Nanobody design against molybdopterin binding motif CinA

Target, molybdopterin binding motif CinA: MPIIEQTLGKLLLEHKLTIGTVESATGGLTAARIISVPGASVYCMGGIIAYHNEIKMSLAGVNYATLLAYGAVSSQVAEQMATGGRKALGVDICLSDTGIAGPDGGTEDKPVGLYYIGLATPKGIWNRKFVFKGERNQTREAAVIASLEWVVEILSR

Starting nanobody, numbered sequentially along the chain: QVQLQESGGGLVQAGGSLRLSCAASAALSIFSIVGWYRQAPGKERAAAAAALLSGKTYAADSVKGRFTISRDNAKNTVYLQMNSLKPEDTAVYYCAALTEGDFYRNYWGQGTQVTVSS

Predicted structure:
Amino acid sequence: MPIIEQTLGKLLLEHKLTIGTVESATGGLTAARIISVPGASVYCMGGIIAYHNEIKMSLAGVNYATLLAYGAVSSQVAEQMATGGRKALGVDICLSDTGIAGPDGGTEDKPVGLYYIGLATPKGIWNRKFVFKGERNQTREAAVIASLEWVVEILSR
Amino acid sequence: QVQLQESGGGLVQAGGSLRLSCAASAALSIFSIVGWYRQAPGKERAAAAAALLSGKTYAADSVKGRFTISRDNAKNTVYLQMNSLKPEDTAVYYCAALTEGDFYRNYWGQGTQVTVSS
Repeated sequence: MPIIEQTLGKLLLEHKLTIGTVESATGGLTAARIISVPGASVYCMGGIIAYHNEIKMSLAGVNYATLLAYGAVSSQVAEQMATGGRKALGVDICLSDTGIAGPDGGTEDKPVGLYYIGLATPKGIWNRKFVFKGERNQTREAAVIASLEWVVEILSR
Repeated sequence: QVQLQESGGGLVQAGGSLRLSCAASAALSIFSIVGWYRQAPGKERAAAAAALLSGKTYAADSVKGRFTISRDNAKNTVYLQMNSLKPEDTAVYYCAALTEGDFYRNYWGQGTQVTVSS
């Protein structure tokens, strides 16, 4: 049975598309999963680990007003990270994430396990919200899988 | 729970100056970004200025060169120095702050009114 990153790589090759990432809570795990497939350098240009808010701004082009208004874990920041990453990396598709991996940091309206995944393509910019269950690294892994599944879903239409 | 309290608003004539203060109940060093928003009558809330923990500052084009944001770490206070005030600067001014990290914590003050008369 093909694993998600192998399926993604096949689809990116078939569509002649490139991909990159701007990652916060996943810490580079999304890009690492993509490049685990031999030959991924054809379609994966790389990623930015935008862990601190200043890096989200300086490298991914996230607006300071958006960060102040909505916080780092928000649909707005996820979309700006994906948009800015698509431009900065020169890719067709950019995935982003921002989330609360835990065990601390949650609030009533933003619980531990909350992730926003951003997606920027030539056709537009979108986000998806998830609240994953599990320990810190389990939620980070779930976000990686959800990110790759989203692109596979779109490219399989 | 962190609290932000604005002060220093009021009535001022065009061309005048005001300094707004925002006192934080916690050390300023916990905030990656602090800043000021304003909301004029009938308008959406808009960013006016911000300062990063690194010392880098931002200002909206409409206030660039007239408004300066600064910090006093000893007093846990953020300032907005507003010079050459214009009637269009009339608004409720809000202090805002964001903690660092992937987890969310942003804070807002209650607002202080600035009215600039002609």

All structures and binding effects described here are predicted by computation, and none has been measured.

1. Phe103Leu, in the binder's CDR3, leaves predicted binding essentially unchanged. The phenyl ring rests on Gly105 in a target loop, which the smaller leucine only grazes, while the binder's Tyr104 picks up the target's Ile100. The ring appears dispensable, and we keep the starting design.

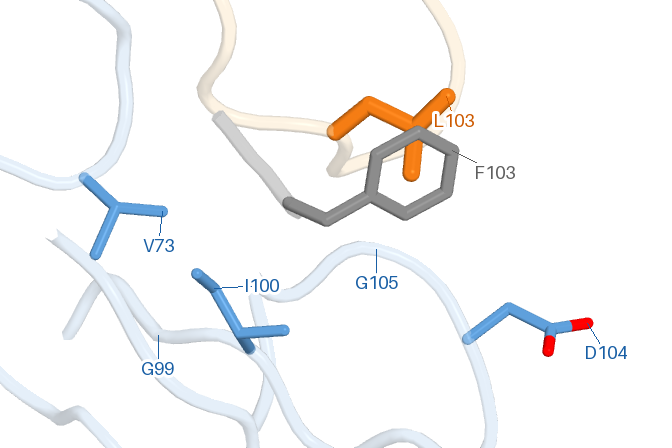
Phe103Leu near the target's Asp104 and Gly105, with the old side chain gray, the new one orange and target residues blue. Dashes in these pictures mark polar contacts in a single prediction; the text counts only contacts that most of the models share.

2. With Gly35Asp, Glu100Met and Phe103Gln, predicted binding is much weaker, and the mutant is dropped. It cannot be placed reliably on the target, so only the old contacts guide us. The binder's Glu100 lies against the target's His52 and Asn53 and hydrogen-bonds to the Asn53 backbone, a job methionine is poorly suited to. Aspartate at binder position 35 would also put a charge beside the target's hydrophobic Leu68. Either could be costly.

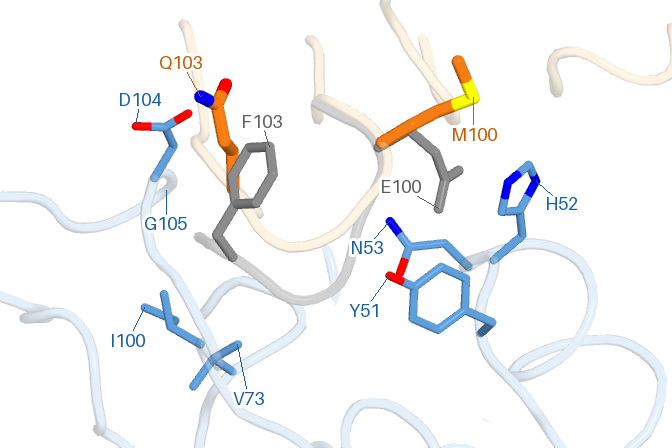
Glu100Met and Phe103Gln with the target's His52, Asn53 and Gly105.

3. Leu52Tyr, Glu100Tyr and Phe103Gln together lower predicted affinity sharply, and none is kept. Again there is no trustworthy model of the complex. The binder's Leu52, in CDR2, normally sits against the target's Glu54 and Met57. Rigid rings there and in place of the flexible Glu100 may fit badly, though the swaps cannot be separated.

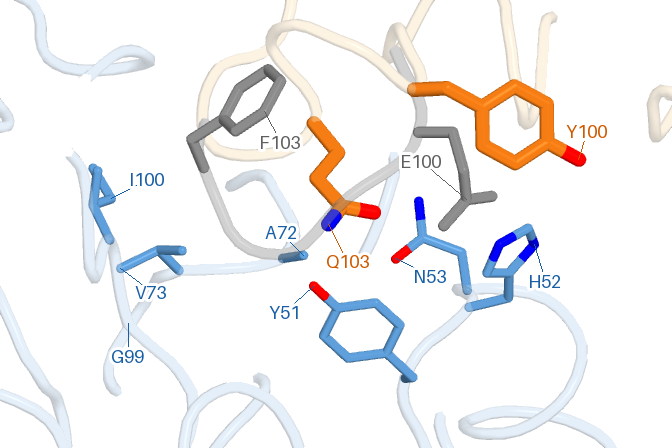
Phe103Gln and Glu100Tyr, laid onto the earlier design's pose, near the target's His52, Asn53 and Val73.

4. Ser32Ala, Leu98Lys and Arg105Gln give far weaker predicted binding, so the starting design stays. Alanine lacks the hydroxyl that bonded to the target's Asn53. Lysine reaches the backbone of the target's Leu68 but gives up leucine's packing on Leu67, while glutamine keeps arginine's contact with the target's Thr107. The binder's Tyr37 and Asn106 also lose their hydrogen bonds to the target's Ala69, suggesting a looser hold on this helix.

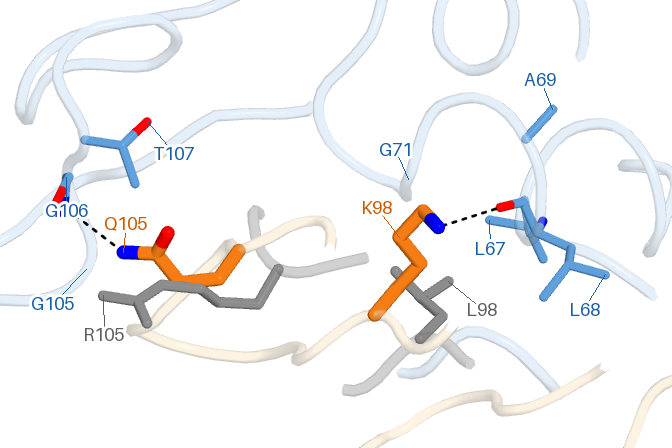
Leu98Lys and Arg105Gln with the target's Leu67, Leu68, Gly71 and Thr107.

5. Predicted binding is reduced by Gly35Ala, Ala97Val and Asn106Trp, which are set aside. Neither Ala35 nor Val97 of the binder finds a lasting contact. Tryptophan lies on the target's Leu68, but gives up asparagine's hydrogen bonds to the Leu68 and Ala69 backbone. The binder's Tyr37 shifts its bonding from the target's Ala65 and Ala69 to Leu68. The helix seems to sit differently, and extra packing around Leu68 does not compensate.

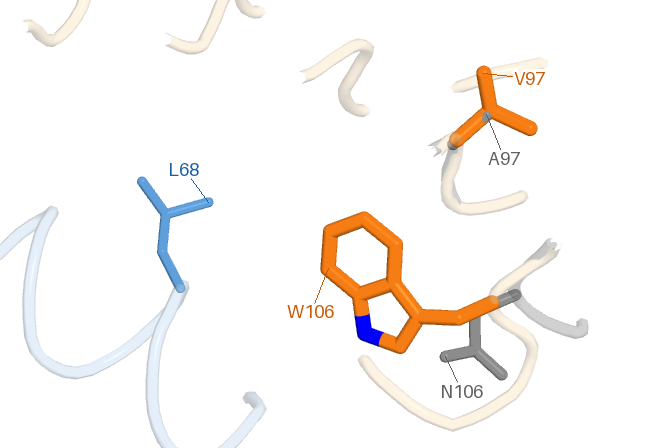
Asn106Trp and Ala97Val beside the target's Leu68, with the old binder laid onto the new pose.

6. The mutant carrying Ile33Phe, Asp102Val and Tyr104Trp has much lower predicted affinity and is discarded. In CDR1, phenylalanine keeps isoleucine's contacts with the target's Leu67 and Leu68 and adds Met57 and Tyr64. Valine meets the target's Asp104, and tryptophan trades the target's Gly71 and Lys110 for Ala72, Val73 and Ile100. With so much packing added, the contacts do not readily explain the loss.

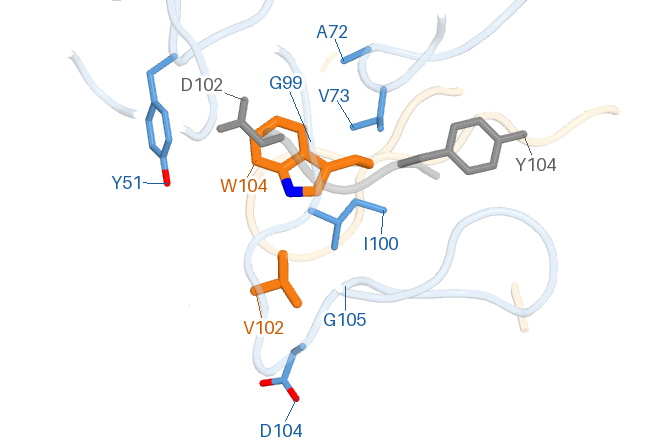
Tyr104Trp and Asp102Val with the target's Ala72, Val73, Ile100 and Asp104.

7. Ile33Tyr, Leu52Phe and Asn106Thr greatly reduce predicted binding and are not retained. The model settles on no dependable arrangement. Rings replace aliphatic side chains that fit against the target's helices, and threonine may be too short to make asparagine's bonds to the target's Leu68 and Ala69.

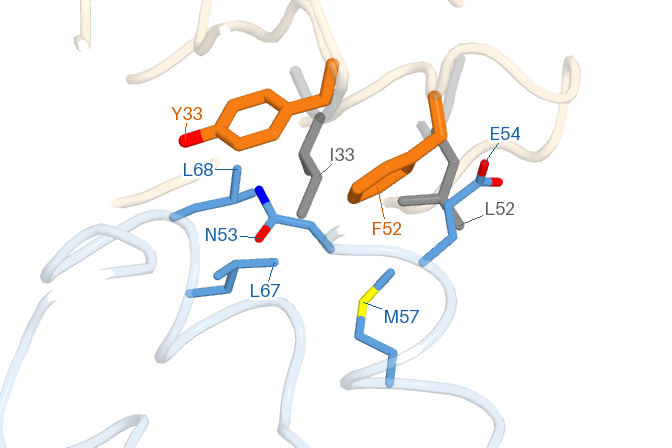
Leu52Phe and Ile33Tyr with the target's Glu54, Met57, Leu67 and Leu68.

8. For Leu52Phe, Ala59Arg and Ala97Thr, predicted affinity is lower, leaving the starting design as the best so far. Phenylalanine keeps leucine's contacts with the target's Glu54 and Met57 and adds Asn53. Arginine and threonine, like the alanines before them, merely brush the target's Tyr64 and Leu68, respectively. No lost contact accounts for the result.

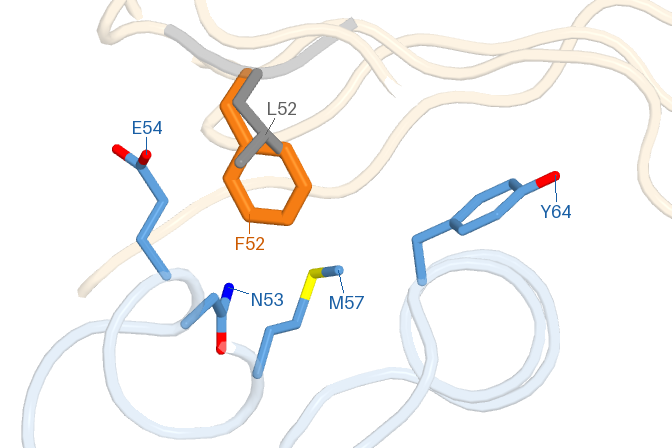
Leu52Phe with the target's Asn53, Glu54, Met57 and Tyr64.

9. Phe103Trp makes no real difference to predicted binding and is not adopted. The indole rests on the target's Gly105 just as the phenyl ring does. Since leucine also serves, this binder position appears indifferent to the size of its hydrophobic side chain.

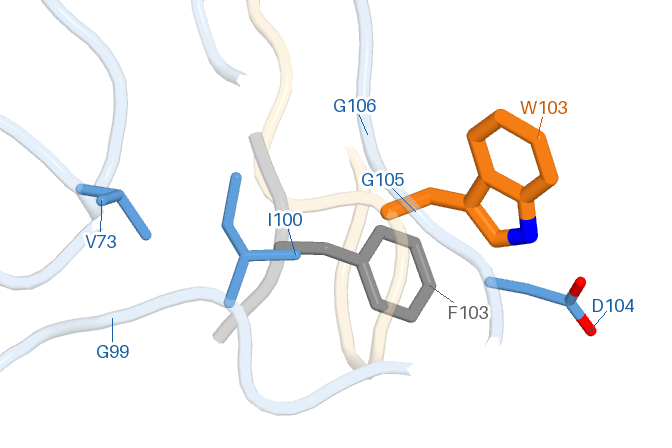
Phe103Trp beside the target's Asp104, Gly105 and Gly106.

10. With Tyr58Lys, Ala96Val and Phe103Leu, predicted binding is improved, and this mutant becomes the best design so far. Valine packs against the target's Leu68, which alanine hardly reached. Lysine keeps tyrosine's contact with the target's Tyr64 but lets go of Met57. Leucine makes no persistent contact, and the binder's Tyr37 loses its bond to the target's Ala69. Because Phe103Leu was neutral alone, the gain probably comes from one or both of the other swaps.

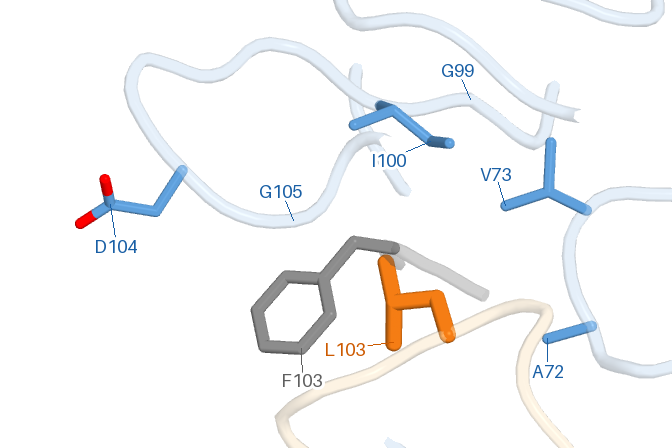
Phe103Leu near the target's Val73, Ile100 and Gly105.

11. Glu100Asp, Leu103Glu and Tyr104Asp yield higher predicted affinity, and all are carried forward. Where the binder's Tyr104 lay on the target's Val73 and Ile100, aspartate nestles against Gly71, Ala72 and Val73. It hydrogen-bonds to the Ala72 and Val73 backbone and forms a salt bridge with the target's Lys110. Backbone amides beside a positive charge make a natural site for a carboxylate, so this is the likeliest source of the gain, though it is not tested alone. The binder's Glu103 restores contact with the target's Gly105, whereas its Asp100 loses the bond to Asn53 and only skims His52.

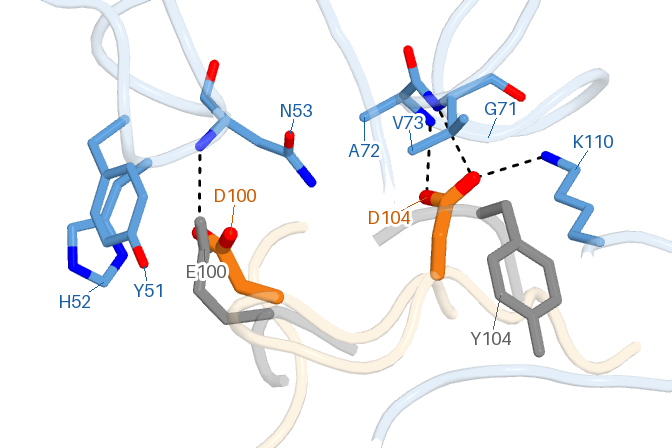
Tyr104Asp and Glu100Asp with the target's His52, Asn53, Ala72, Val73 and Lys110.

12. Gly35Met on its own makes predicted binding far weaker and is rejected. Methionine reaches the target's Tyr64 and Leu68, where glycine only just met Leu68. However, the binder's Ile33 comes away from the target's Leu67 and Leu68, and its Tyr37 loses the bond to Ala65. The glycine probably leaves room for the helix to sit close, which also fits the predicted losses in the mutants with aspartate or alanine here.

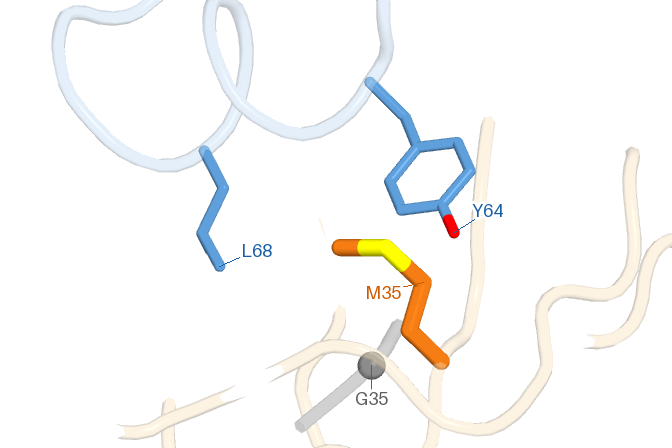
Gly35Met with the target's Tyr64 and Leu68.

13. Asp100Glu raises predicted affinity and joins the best design so far. Restoring the original glutamate recovers the packing on the target's His52 and Asn53 and the hydrogen bond to the Asn53 backbone. The charge is the same, so the extra methylene's reach and packing are the likely benefit. Mutant 11 evidently gained despite its Glu100Asp swap.

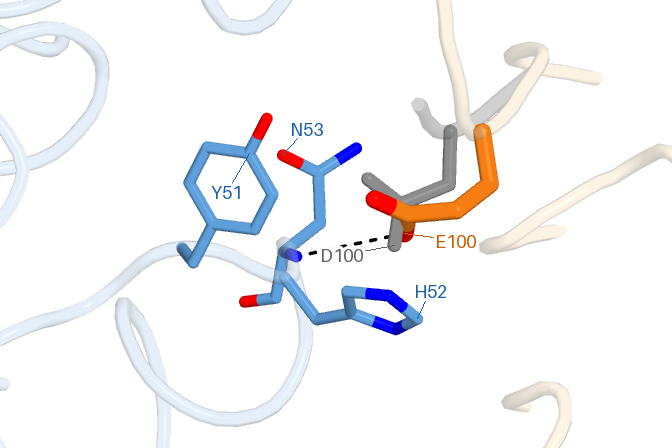
Asp100Glu with the target's Tyr51, His52 and Asn53.

14. Predicted binding is much reduced with Leu98Asp, Glu100Tyr and Asn106Glu, and we keep none of them. Aspartate abandons the target's Leu67 and Gly71 for Leu68, and tyrosine holds the target's His52 but loses Asn53. Glutamate forms a salt bridge with the target's Lys110, yet cannot donate asparagine's hydrogen bonds to the helix backbone. The binder's Ile33 also slips off the target's Met57 and Leu67, and its Lys56 loses a salt bridge to Glu54. The new ion pair appears a poor trade.

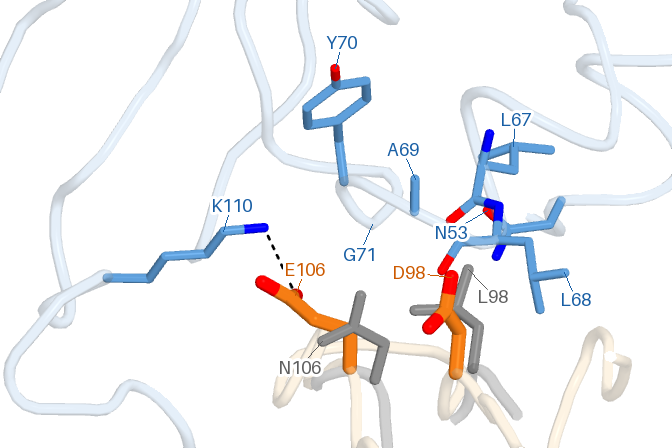
Leu98Asp and Asn106Glu with the target's Leu67, Leu68, Ala69 and Lys110.

15. Lys58Tyr, Val96Ala and Glu100Asp weaken predicted binding, so the best design so far stands. Tyrosine regains the target's Met57, alanine still touches Leu68, and the binder's Tyr37 recovers its bond to the target's Ala69. Aspartate manages the Asn53 backbone bond this time but misses the target's His52, and the binder's Ser32 stops packing on Asn53. Glu100Asp could explain the loss, given mutant 13, so the value of the binder's Lys58 and Val96 individually remains open.

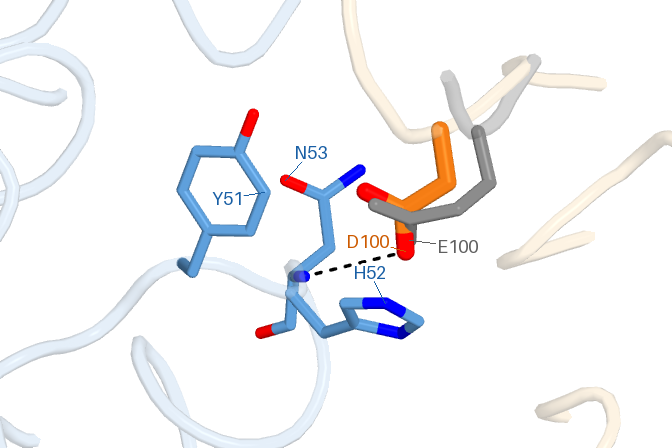
Glu100Asp beside the target's Tyr51, His52 and Asn53.

16. Ile33Phe, Glu100Ser and Asp104Lys bring a large drop in predicted affinity and are discarded. At binder position 104, lysine still touches the target's Val73 but loses the backbone bonds and salt bridge, and may be repelled by Lys110. Serine seems too short for the target's Asn53 and scarcely reaches His52. Phenylalanine spreads onto the target's Asn53 and Tyr64 without rescuing the mutant.

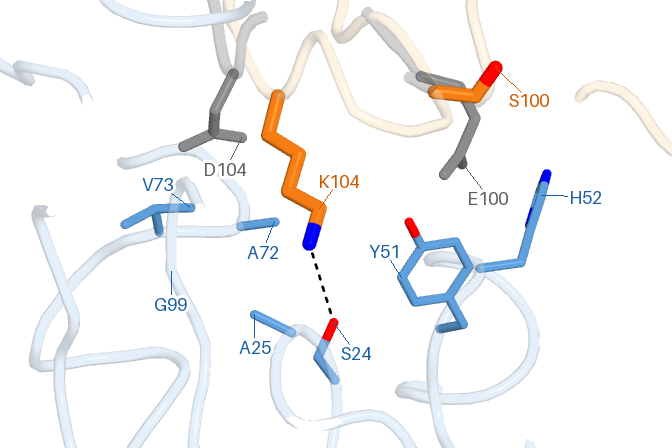
Asp104Lys and Glu100Ser with the target's His52, Ala72 and Val73.

The best design overall is mutant 13, with far stronger predicted binding than the start. It carries Tyr58Lys, Ala96Val, Phe103Glu and Tyr104Asp, and its interface is modelled with confidence.

Final nanobody: QVQLQESGGGLVQAGGSLRLSCAASAALSIFSIVGWYRQAPGKERAAAAAALLSGKTKAADSVKGRFTISRDNAKNTVYLQMNSLKPEDTAVYYCVALTEGDEDRNYWGQGTQVTVSS

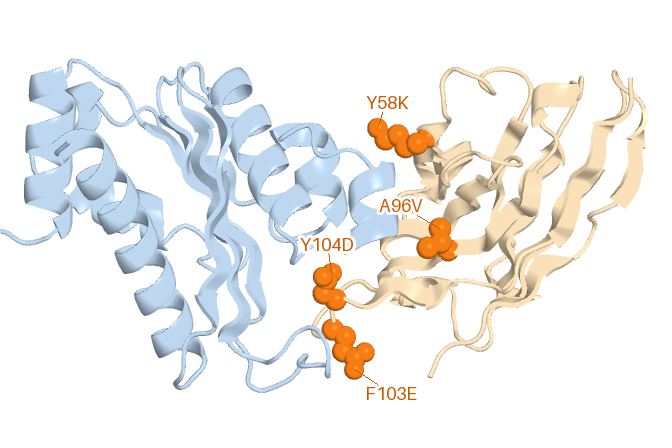
The final complex, with the target pale blue, the binder pale orange and side chains that differ from the start as orange spheres.

The predictions favor a binder that cradles the target's helix from Tyr64 to Ala69 with modest aliphatic side chains: Ile33, Val96 and Leu98 around the target's Leu67 and Leu68, with Gly35 leaving space. The binder's Tyr37 and Asn106 hydrogen-bond to that helix's backbone, while its Ala47, Ala50 and Lys58 lie against Tyr64. At the neighboring target helix, the binder's Leu52 covers Met57, its Ser32 bonds to Asn53, and its Ser54 and Lys56 pair with Glu54.

They also favor two well-placed carboxylates in CDR3: glutamate at binder position 100, long enough to engage the target's His52 and Asn53, and aspartate at 104, facing the target's Ala72 and Val73 backbone and Lys110. Binder position 103 is comparatively tolerant.

The clearest things to avoid are bulk at binder position 35 and a shorter side chain at 100. Rings at 33 or 52, charges at 98, lysine at 104 and replacing Asn106 all accompany weaker predicted binding, though only in combination with other swaps. On this target, added contact tends to be a poor bargain when it displaces the existing helix packing or backbone hydrogen bonds.